# Editing an antibody against a DUF465 protein

A glutamate, with others close by, marks the helical site where this antibody Fv is modelled to meet its target, a DUF465 domain-containing protein from Alphaproteobacteria. All structures and binding outcomes here are computed, not measured.

Target sequence: MDPQMIKRHLAQAEQHVAEGEKHLIRQRELIAKLERDGHDTKEATAFLEQLEEMQGMHVADRDRLKNELRNADRT

Starting antibody: VH: QVQLVQSGAEVKKPGASVKVSCKAFGYDFTSYFIHWVRQAPGQGLEWVGWINPLYDHTNYAQKFQGRVTMTRDTSISTAYMELSRLRSDDTAVYYCARKNARIRAFDIWGQGTMVTVSS VL: DIQMTQSPSSVSASVGDRVTIACRASESISSYLNWYQQRPGKAPQLLIYAASNLQSGVPSRFSGSGSGTDFTLTINSLQPEDFATYYCQQGHMRPFTFGGGTKLEIK

Backbone model:
Amino acid sequence: MDPQMIKRHLAQAEQHVAEGEKHLIRQRELIAKLERDGHDTKEATAFLEQLEEMQGMHVADRDRLKNELRNADRT
Amino acid sequence: QVQLVQSGAEVKKPGASVKVSCKAFGYDFTSYFIHWVRQAPGQGLEWVGWINPLYDHTNYAQKFQGRVTMTRDTSISTAYMELSRLRSDDTAVYYCARKNARIRAFDIWGQGTMVTVSS
Amino acid sequence: DIQMTQSPSSVSASVGDRVTIACRASESISSYLNWYQQRPGKAPQLLIYAASNLQSGVPSRFSGSGSGTDFTLTINSLQPEDFATYYCQQGHMRPFTFGGGTKLEIK
């Protein structure tokens, strides 16, 4: 993959990581609100766990692309 | 090769603790949750809990809350499960398993660690 | 907790037979039902995920169906290597519970 294409994919991956962190923050705030109001948190917690699992994949993808770009820039 | 390799068998007395290790090979350790599942001799499978190695977050089945601690060391791609105040009914094979979030299933399992609790 | 009820607990069948194993969840798990095979003395291995998708390397004689609460695993043309115990498991929400298992014995 040429360096410009790697840069575009890296930018997309960084956006996914940032959006994932935002979703995690929002979901944790929702769970805290549900707890304060005495509501069941079971489904919201399951969704938080799904978001955390996907975030791990986003971070790994970003880190892989950073390494690919570093190697490509050594021309 | 993607695999999980566990520590060897343990024999313990009631009241002791055991710590089982689970080393990951061939994939990014922090991108998947590690779950622990046990199987008493001749019995079915029982979920113990999970650890998220990325954020060091855990969740334990209610039955084990207060007796189990799951940790990890990302520098050596290793997860740990420690079970305290052992009883004879804790005798089981303890498995670690990788959960794949895309399919919501345990796609890689360790070979199992036999823990025997006897007086 | 979502309880997984598996039936039968054991079955004895001949090579070439068709075997069907049932799994029922106490509440809807959508399609997040997994099947594992465990050979004697070995760790479980994933056969089917999301009710009907074969894991890579699993022979096509294995198939799964169902959604909601009622699921089945079918083995067509049973082979000698299919001697094992089979577990269903819900991947929907914690605790991630398993069925009681079905021991398949080959006559």

The prefixes H: and L: mark the antibody's heavy and light chains, and target residues have no prefix. Numbering is sequential along each chain. Each variant is compared with its parent, the best design so far.

## 1. H:S31L

Could you tell me whether H:S31L improves affinity? No, predicted affinity drops.

The serine in CDR-H1 only grazes G56, M57 and A60. With leucine, the antibody cannot be placed reliably, perhaps because the larger side chain crowds the helix.

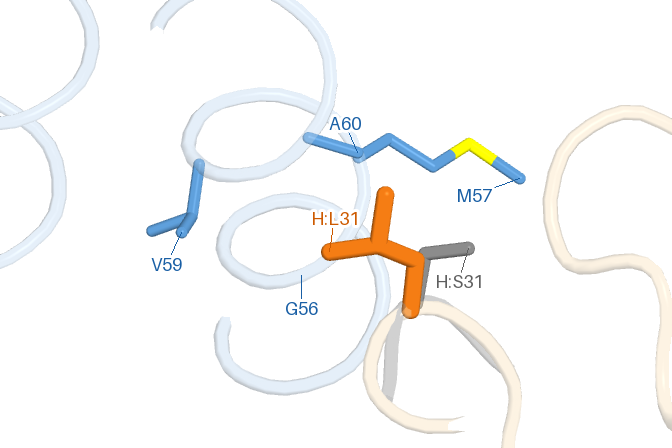
H:S31L is overlaid on the parent's pose, with the old side chain gray, the new one orange, and target residues G56, M57, V59 and A60 blue. Throughout, dashed lines are the polar contacts of just the one model drawn; the description keeps to bonds found in a majority of the models.

## 2. H:N52D

Does H:N52D weaken or strengthen the antibody's grip? It weakens the modelled grip.

This CDR-H2 asparagine hydrogen-bonds to E52, whereas the variant has no dependable pose. Aspartate probably suffers from offering a negative charge where the glutamate had a hydrogen-bond donor.

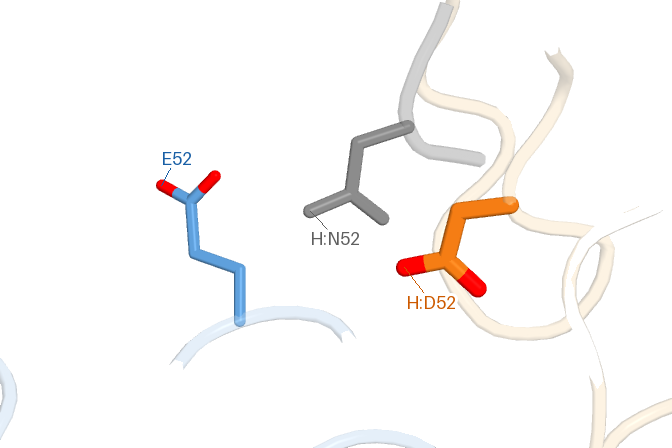
H:N52D is shown beside E52.

## 3. L:E27D

Does the L:E27D variant bind more tightly or more loosely than the parent? Neither; it is predicted to bind about as well.

The CDR-L1 glutamate merely brushes K42, and the shorter aspartate makes no lasting contact. Elsewhere, H:S31 gains a hydrogen bond to the G56 backbone without evident benefit. The parent stays.

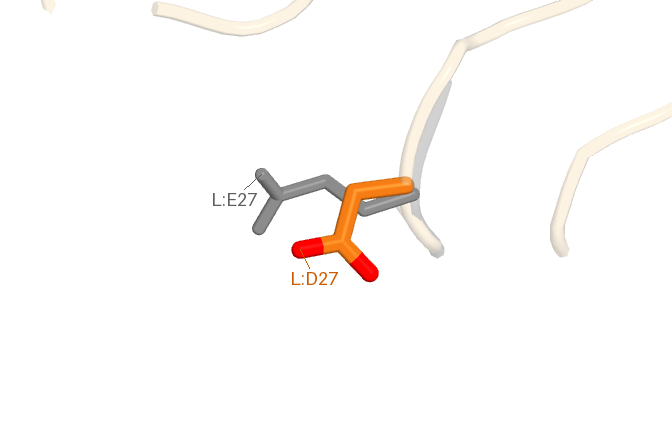
L:E27D is shown with the parent overlaid on the new pose and no target residue near enough to draw.

## 4. L:F96Y

Should L:F96Y go into affinity maturation? Yes; it boosts predicted binding and is carried forward.

Phenylalanine at this CDR-L3 position has no stable contact with the target. Tyrosine keeps the ring and adds a hydroxyl that hydrogen-bonds to E49, the likely source of the gain.

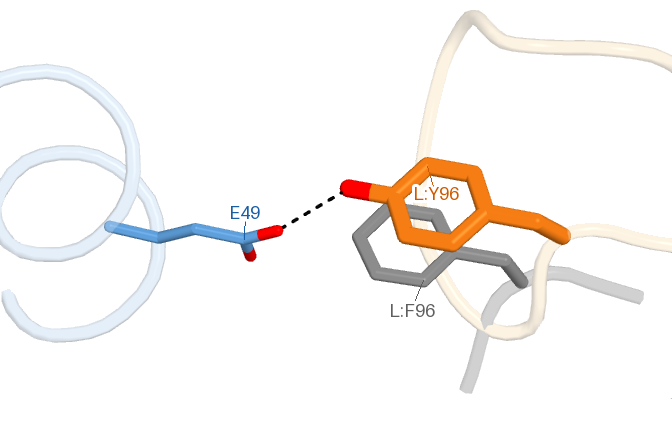
L:F96Y is shown beside E49.

## 5. H:F33H

Would you expect H:F33H to keep, gain or lose binding? It is expected to lose binding.

The CDR-H1 phenylalanine lies against E49, E52 and E53, and histidine leaves the pose uncertain. Glutamates have nonpolar stems beneath their charged tips, which may suit the more hydrophobic ring.

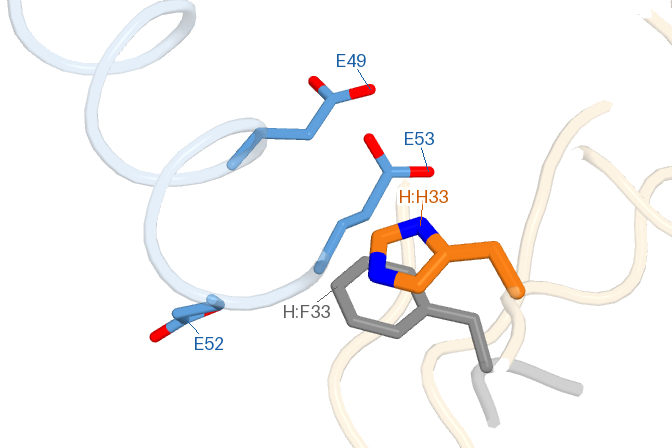
H:F33H is shown with E49, E52 and E53.

## 6. H:Y55F

Does H:Y55F improve affinity? No, computed affinity is steady, and the parent stays.

Removing this CDR-H2 hydroxyl costs a hydrogen bond to E21, but the ring still rests on L24, E52 and Q55. The packing appears to matter more than that bond.

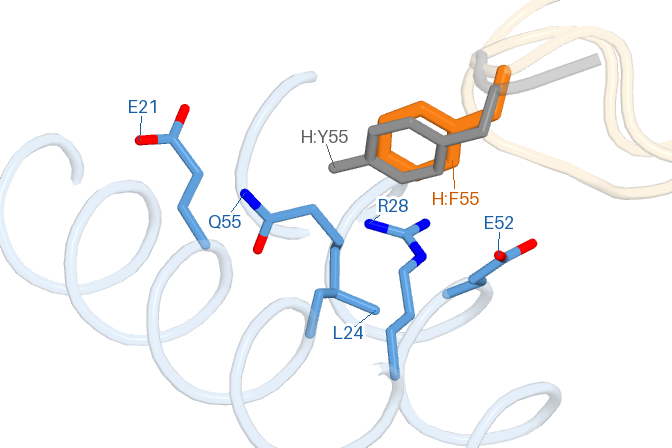
H:Y55F is shown with E21, L24, R28, E52 and Q55.

## 7. H:K99D

Could you advise me whether H:K99D weakens or strengthens the grip? It greatly weakens the predicted grip.

This CDR-H3 lysine forms a salt bridge with E53. Aspartate yields no trustworthy pose, presumably because reversing the charge turns attraction into repulsion.

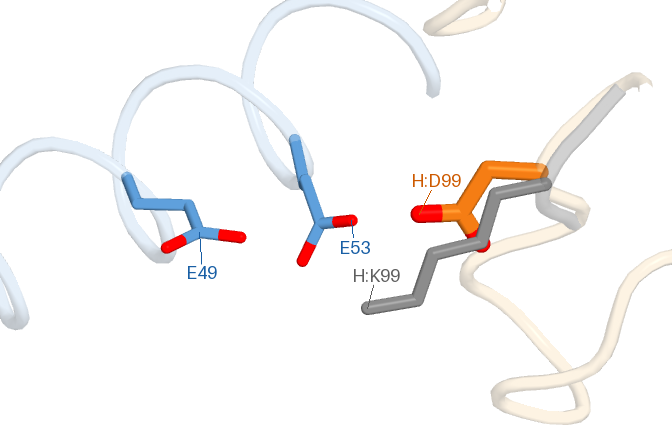
H:K99D is overlaid on the parent's pose near E49 and E53.

## 8. L:R94S

Does L:R94S make binding tighter or looser? Much tighter, according to the prediction, and this variant becomes the parent.

The CDR-L3 arginine hydrogen-bonds to T45 and forms a salt bridge with E49. Serine simply hydrogen-bonds to E49. These contacts alone do not explain so large a gain, though a small donor may fit with less strain.

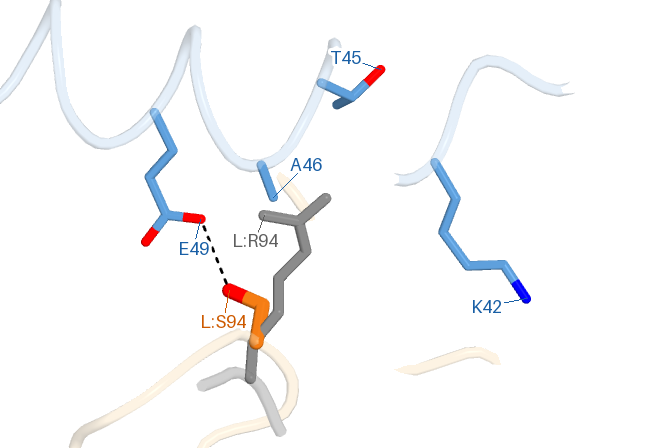
L:R94S is shown with K42, T45, A46 and E49.

## 9. H:R104G

Does H:R104G belong in a maturation round? It is optional; computed binding seems unaffected, and the edit is left out.

The CDR-H3 arginine only skims Q50, and glycine makes no persistent contact. Even against an acidic site, a positive charge at the fringe seems to add little.

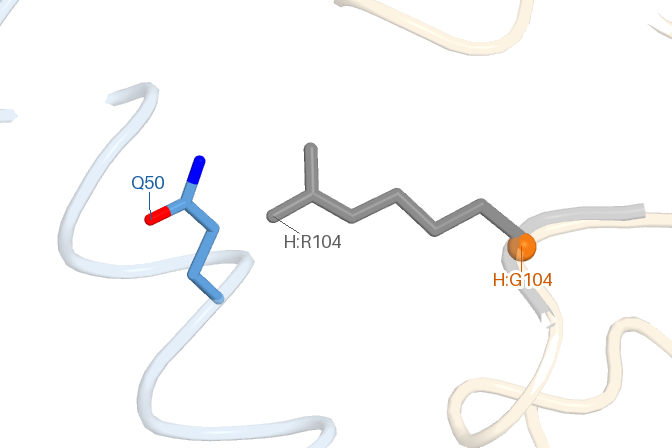
H:R104G is shown beside Q50.

## 10. H:K99V

Is H:K99V likely to keep, gain or lose binding? It is predicted to lose a great deal.

Valine cannot form the salt bridge with E53, and no clear pose emerges. Since valine is neutral, losing the lysine seems damaging even without added repulsion.

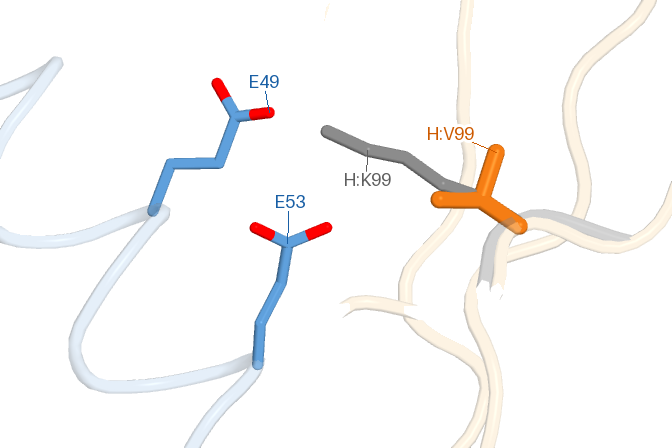
H:K99V is overlaid on the parent's pose near E49 and E53.

## 11. H:Y32L

Can you tell whether H:Y32L improves affinity? Yes, predicted affinity improves, and the edit joins the parent.

In the parent, this CDR-H1 tyrosine has no consistent target contact. Leucine lightly touches M57, and H:A101 now packs against that methionine too. The benefit may be indirect, with the neighbouring loop settling onto a nonpolar patch.

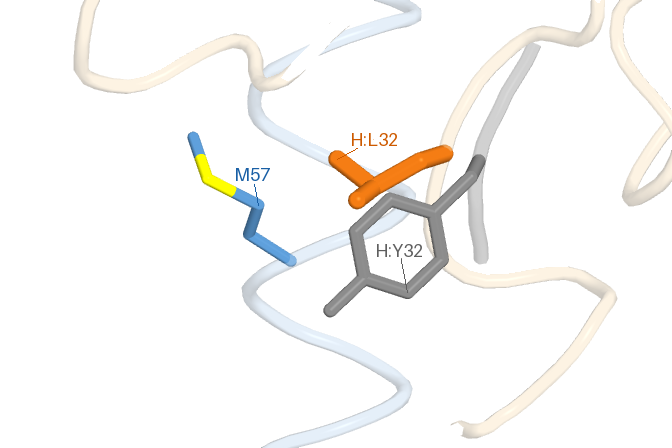
H:Y32L is shown beside M57.

## 12. H:H57Y

Does H:H57Y strengthen or weaken the grip? It weakens the computed grip.

The CDR-H2 histidine packs against E52 and hydrogen-bonds to it. Tyrosine still touches E52 but bonds to R28 instead, leaning on it as well. H:N52 also loses its bond to E52, and H:Y55 its packing there. The R28 contacts apparently cannot repay that disruption.

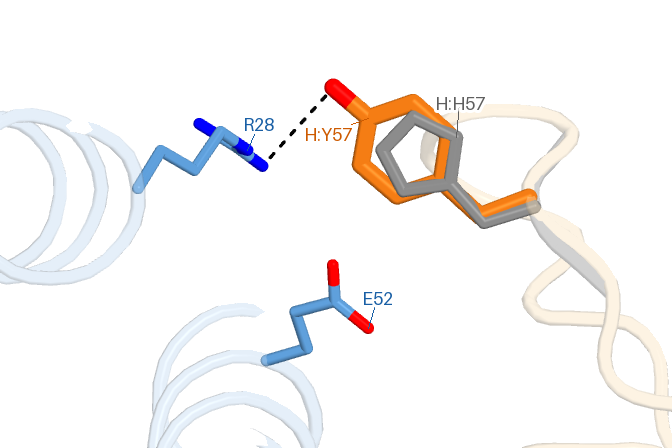
H:H57Y is shown with R28 and E52.

## 13. H:K99L

Does the H:K99L variant bind more tightly or more loosely than the parent? Far more loosely, the prediction says.

Leucine mimics some of lysine's hydrocarbon stem but offers E53 no salt bridge, and the antibody finds no convincing placement. Together with aspartate and valine, this points to the charged tip as the important part.

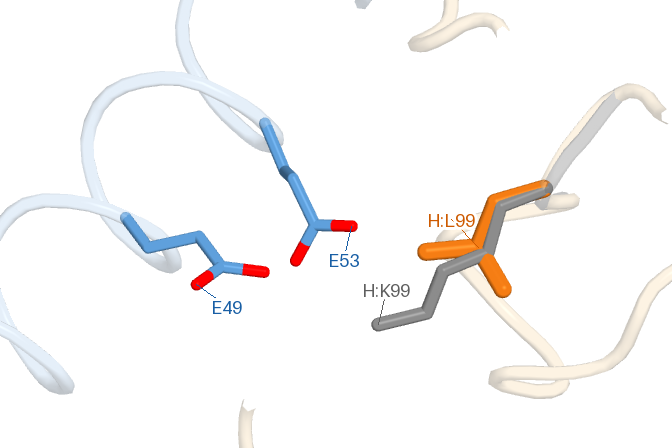
H:K99L is overlaid on the parent's pose near E49 and E53.

## 14. H:S31Y

Should H:S31Y go into affinity maturation? No; it severely undermines modelled binding.

Serine now sits just within reach of E53, G56, M57 and A60, while tyrosine leaves the pose unresolved. As with leucine, the likely trouble is bulk: light contact need not mean spare room.

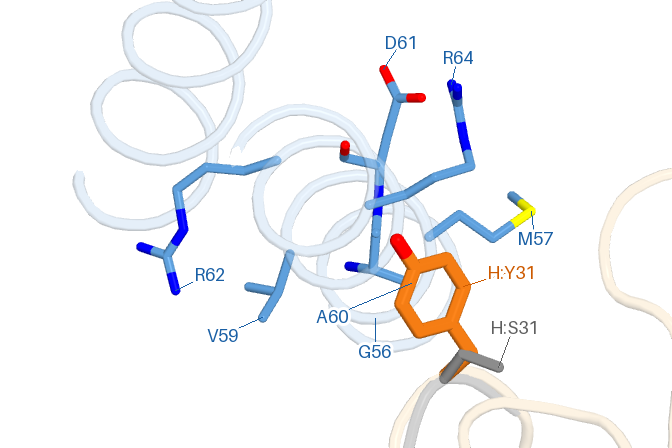
H:S31Y is overlaid on the parent's pose near G56, M57, V59, A60, D61, R62 and R64.

## 15. H:L54F

Would you expect H:L54F to keep, gain or lose binding? A loss is expected.

This CDR-H2 leucine nestles against Q55 and V59, but phenylalanine retains only V59. A flat ring may follow the helix surface less well than a branched side chain.

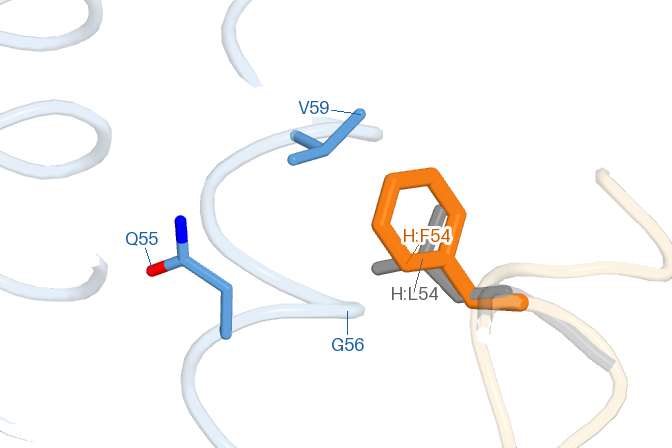
H:L54F is shown with Q55, G56 and V59.

## 16. H:F33R

Does H:F33R improve affinity? No, predicted affinity falls sharply.

Arginine forms salt bridges with E49 and E53, but of the ring's packing partners it keeps only E53. The pose shifts, bringing new contacts such as H:L54 with G56 and H:R102 with M54. Meanwhile H:W50 stops packing against E49, and H:N52 loses its bond to E52. Charge pairing seems a poor substitute for the ring's fit.

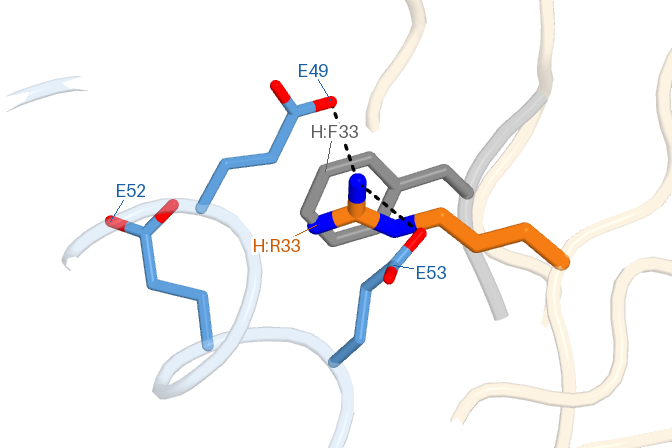
H:F33R is shown with E49, E52 and E53.

## 17. H:N52K

Could you say whether H:N52K weakens or strengthens the grip? It weakens the modelled grip drastically.

Lysine replaces asparagine's hydrogen bond to E52 with one to that residue's backbone. H:K99 and H:R104 gain packing, but H:F33 loses contact with E49 and H:Y55 with L24. With both aspartate and lysine faring poorly, a compact neutral amide appears to suit this spot.

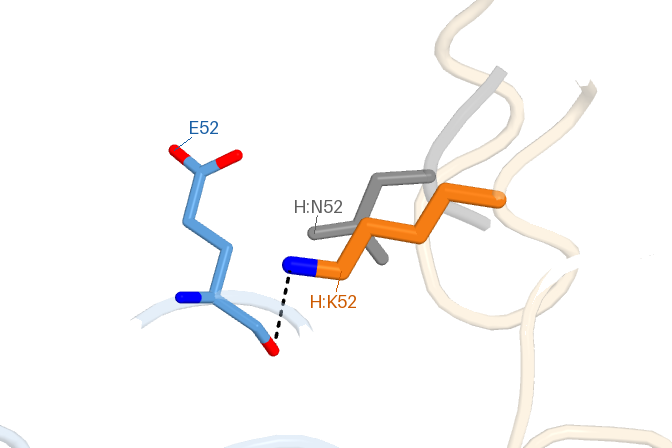
H:N52K is shown beside E52.

## 18. H:F33K

Does the H:F33K variant bind more tightly or more loosely than the parent? It is predicted to bind far more loosely.

Lysine lies against E53 and forms a salt bridge with it, but gives up the packing on E49 and E52. Hydrogen bonds from H:W50 to E49 and H:N52 to E52 vanish, as does H:H57's packing on E52. New contacts with Q50 and K42 do not compensate. Like histidine and arginine, lysine probably lacks the nonpolar face this position needs.

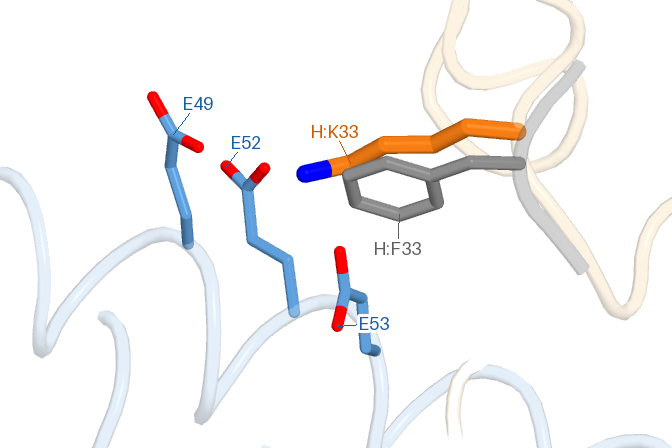
H:F33K is shown with E49, E52 and E53.

## What this target wants

The best design carries H:Y32L/L:R94S/L:F96Y. It is predicted to bind far better than the start, with a confidently modelled interface.

Final antibody: VH: QVQLVQSGAEVKKPGASVKVSCKAFGYDFTSLFIHWVRQAPGQGLEWVGWINPLYDHTNYAQKFQGRVTMTRDTSISTAYMELSRLRSDDTAVYYCARKNARIRAFDIWGQGTMVTVSS VL: DIQMTQSPSSVSASVGDRVTIACRASESISSYLNWYQQRPGKAPQLLIYAASNLQSGVPSRFSGSGSGTDFTLTINSLQPEDFATYYCQQGHMSPYTFGGGTKLEIK

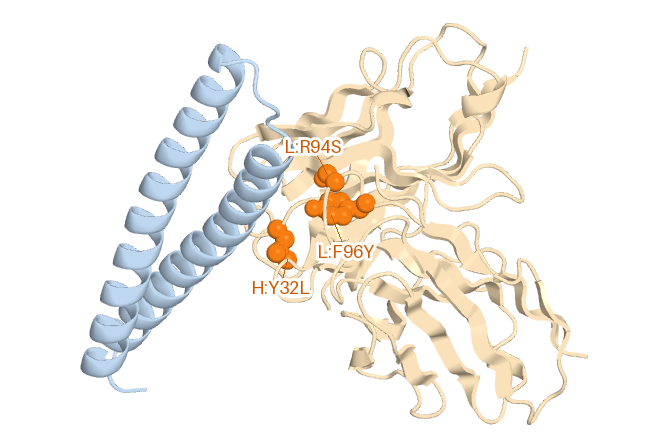
The final complex shows the target in pale blue and the antibody in pale orange, with side chains that differ from the start as orange spheres.

The predictions favor a binder organised around E49, E52 and E53, with the phenyl ring of H:F33 lying across them. E53 pairs with the positive charge of H:K99. E52 takes hydrogen bonds from the compact H:N52 and H:H57, while E49 suits the neutral donors H:W50, L:S94 and L:Y96.

Around that core, they favor well-fitted nonpolar packing: leucine at H:54 against Q55 and V59, a ring at H:55 against L24, and H:L32 and H:A101 near M57. The edits at L:27 and H:104, and removal of the H:Y55 hydroxyl, make little predicted difference.

They disfavor bulk at H:31, larger aromatic side chains at H:54 or H:57, and loss of the lysine at H:99. They also disfavor histidine at H:33 and charged replacements at H:33 or H:52, where fit appears to count for more than matching the site's negative charge.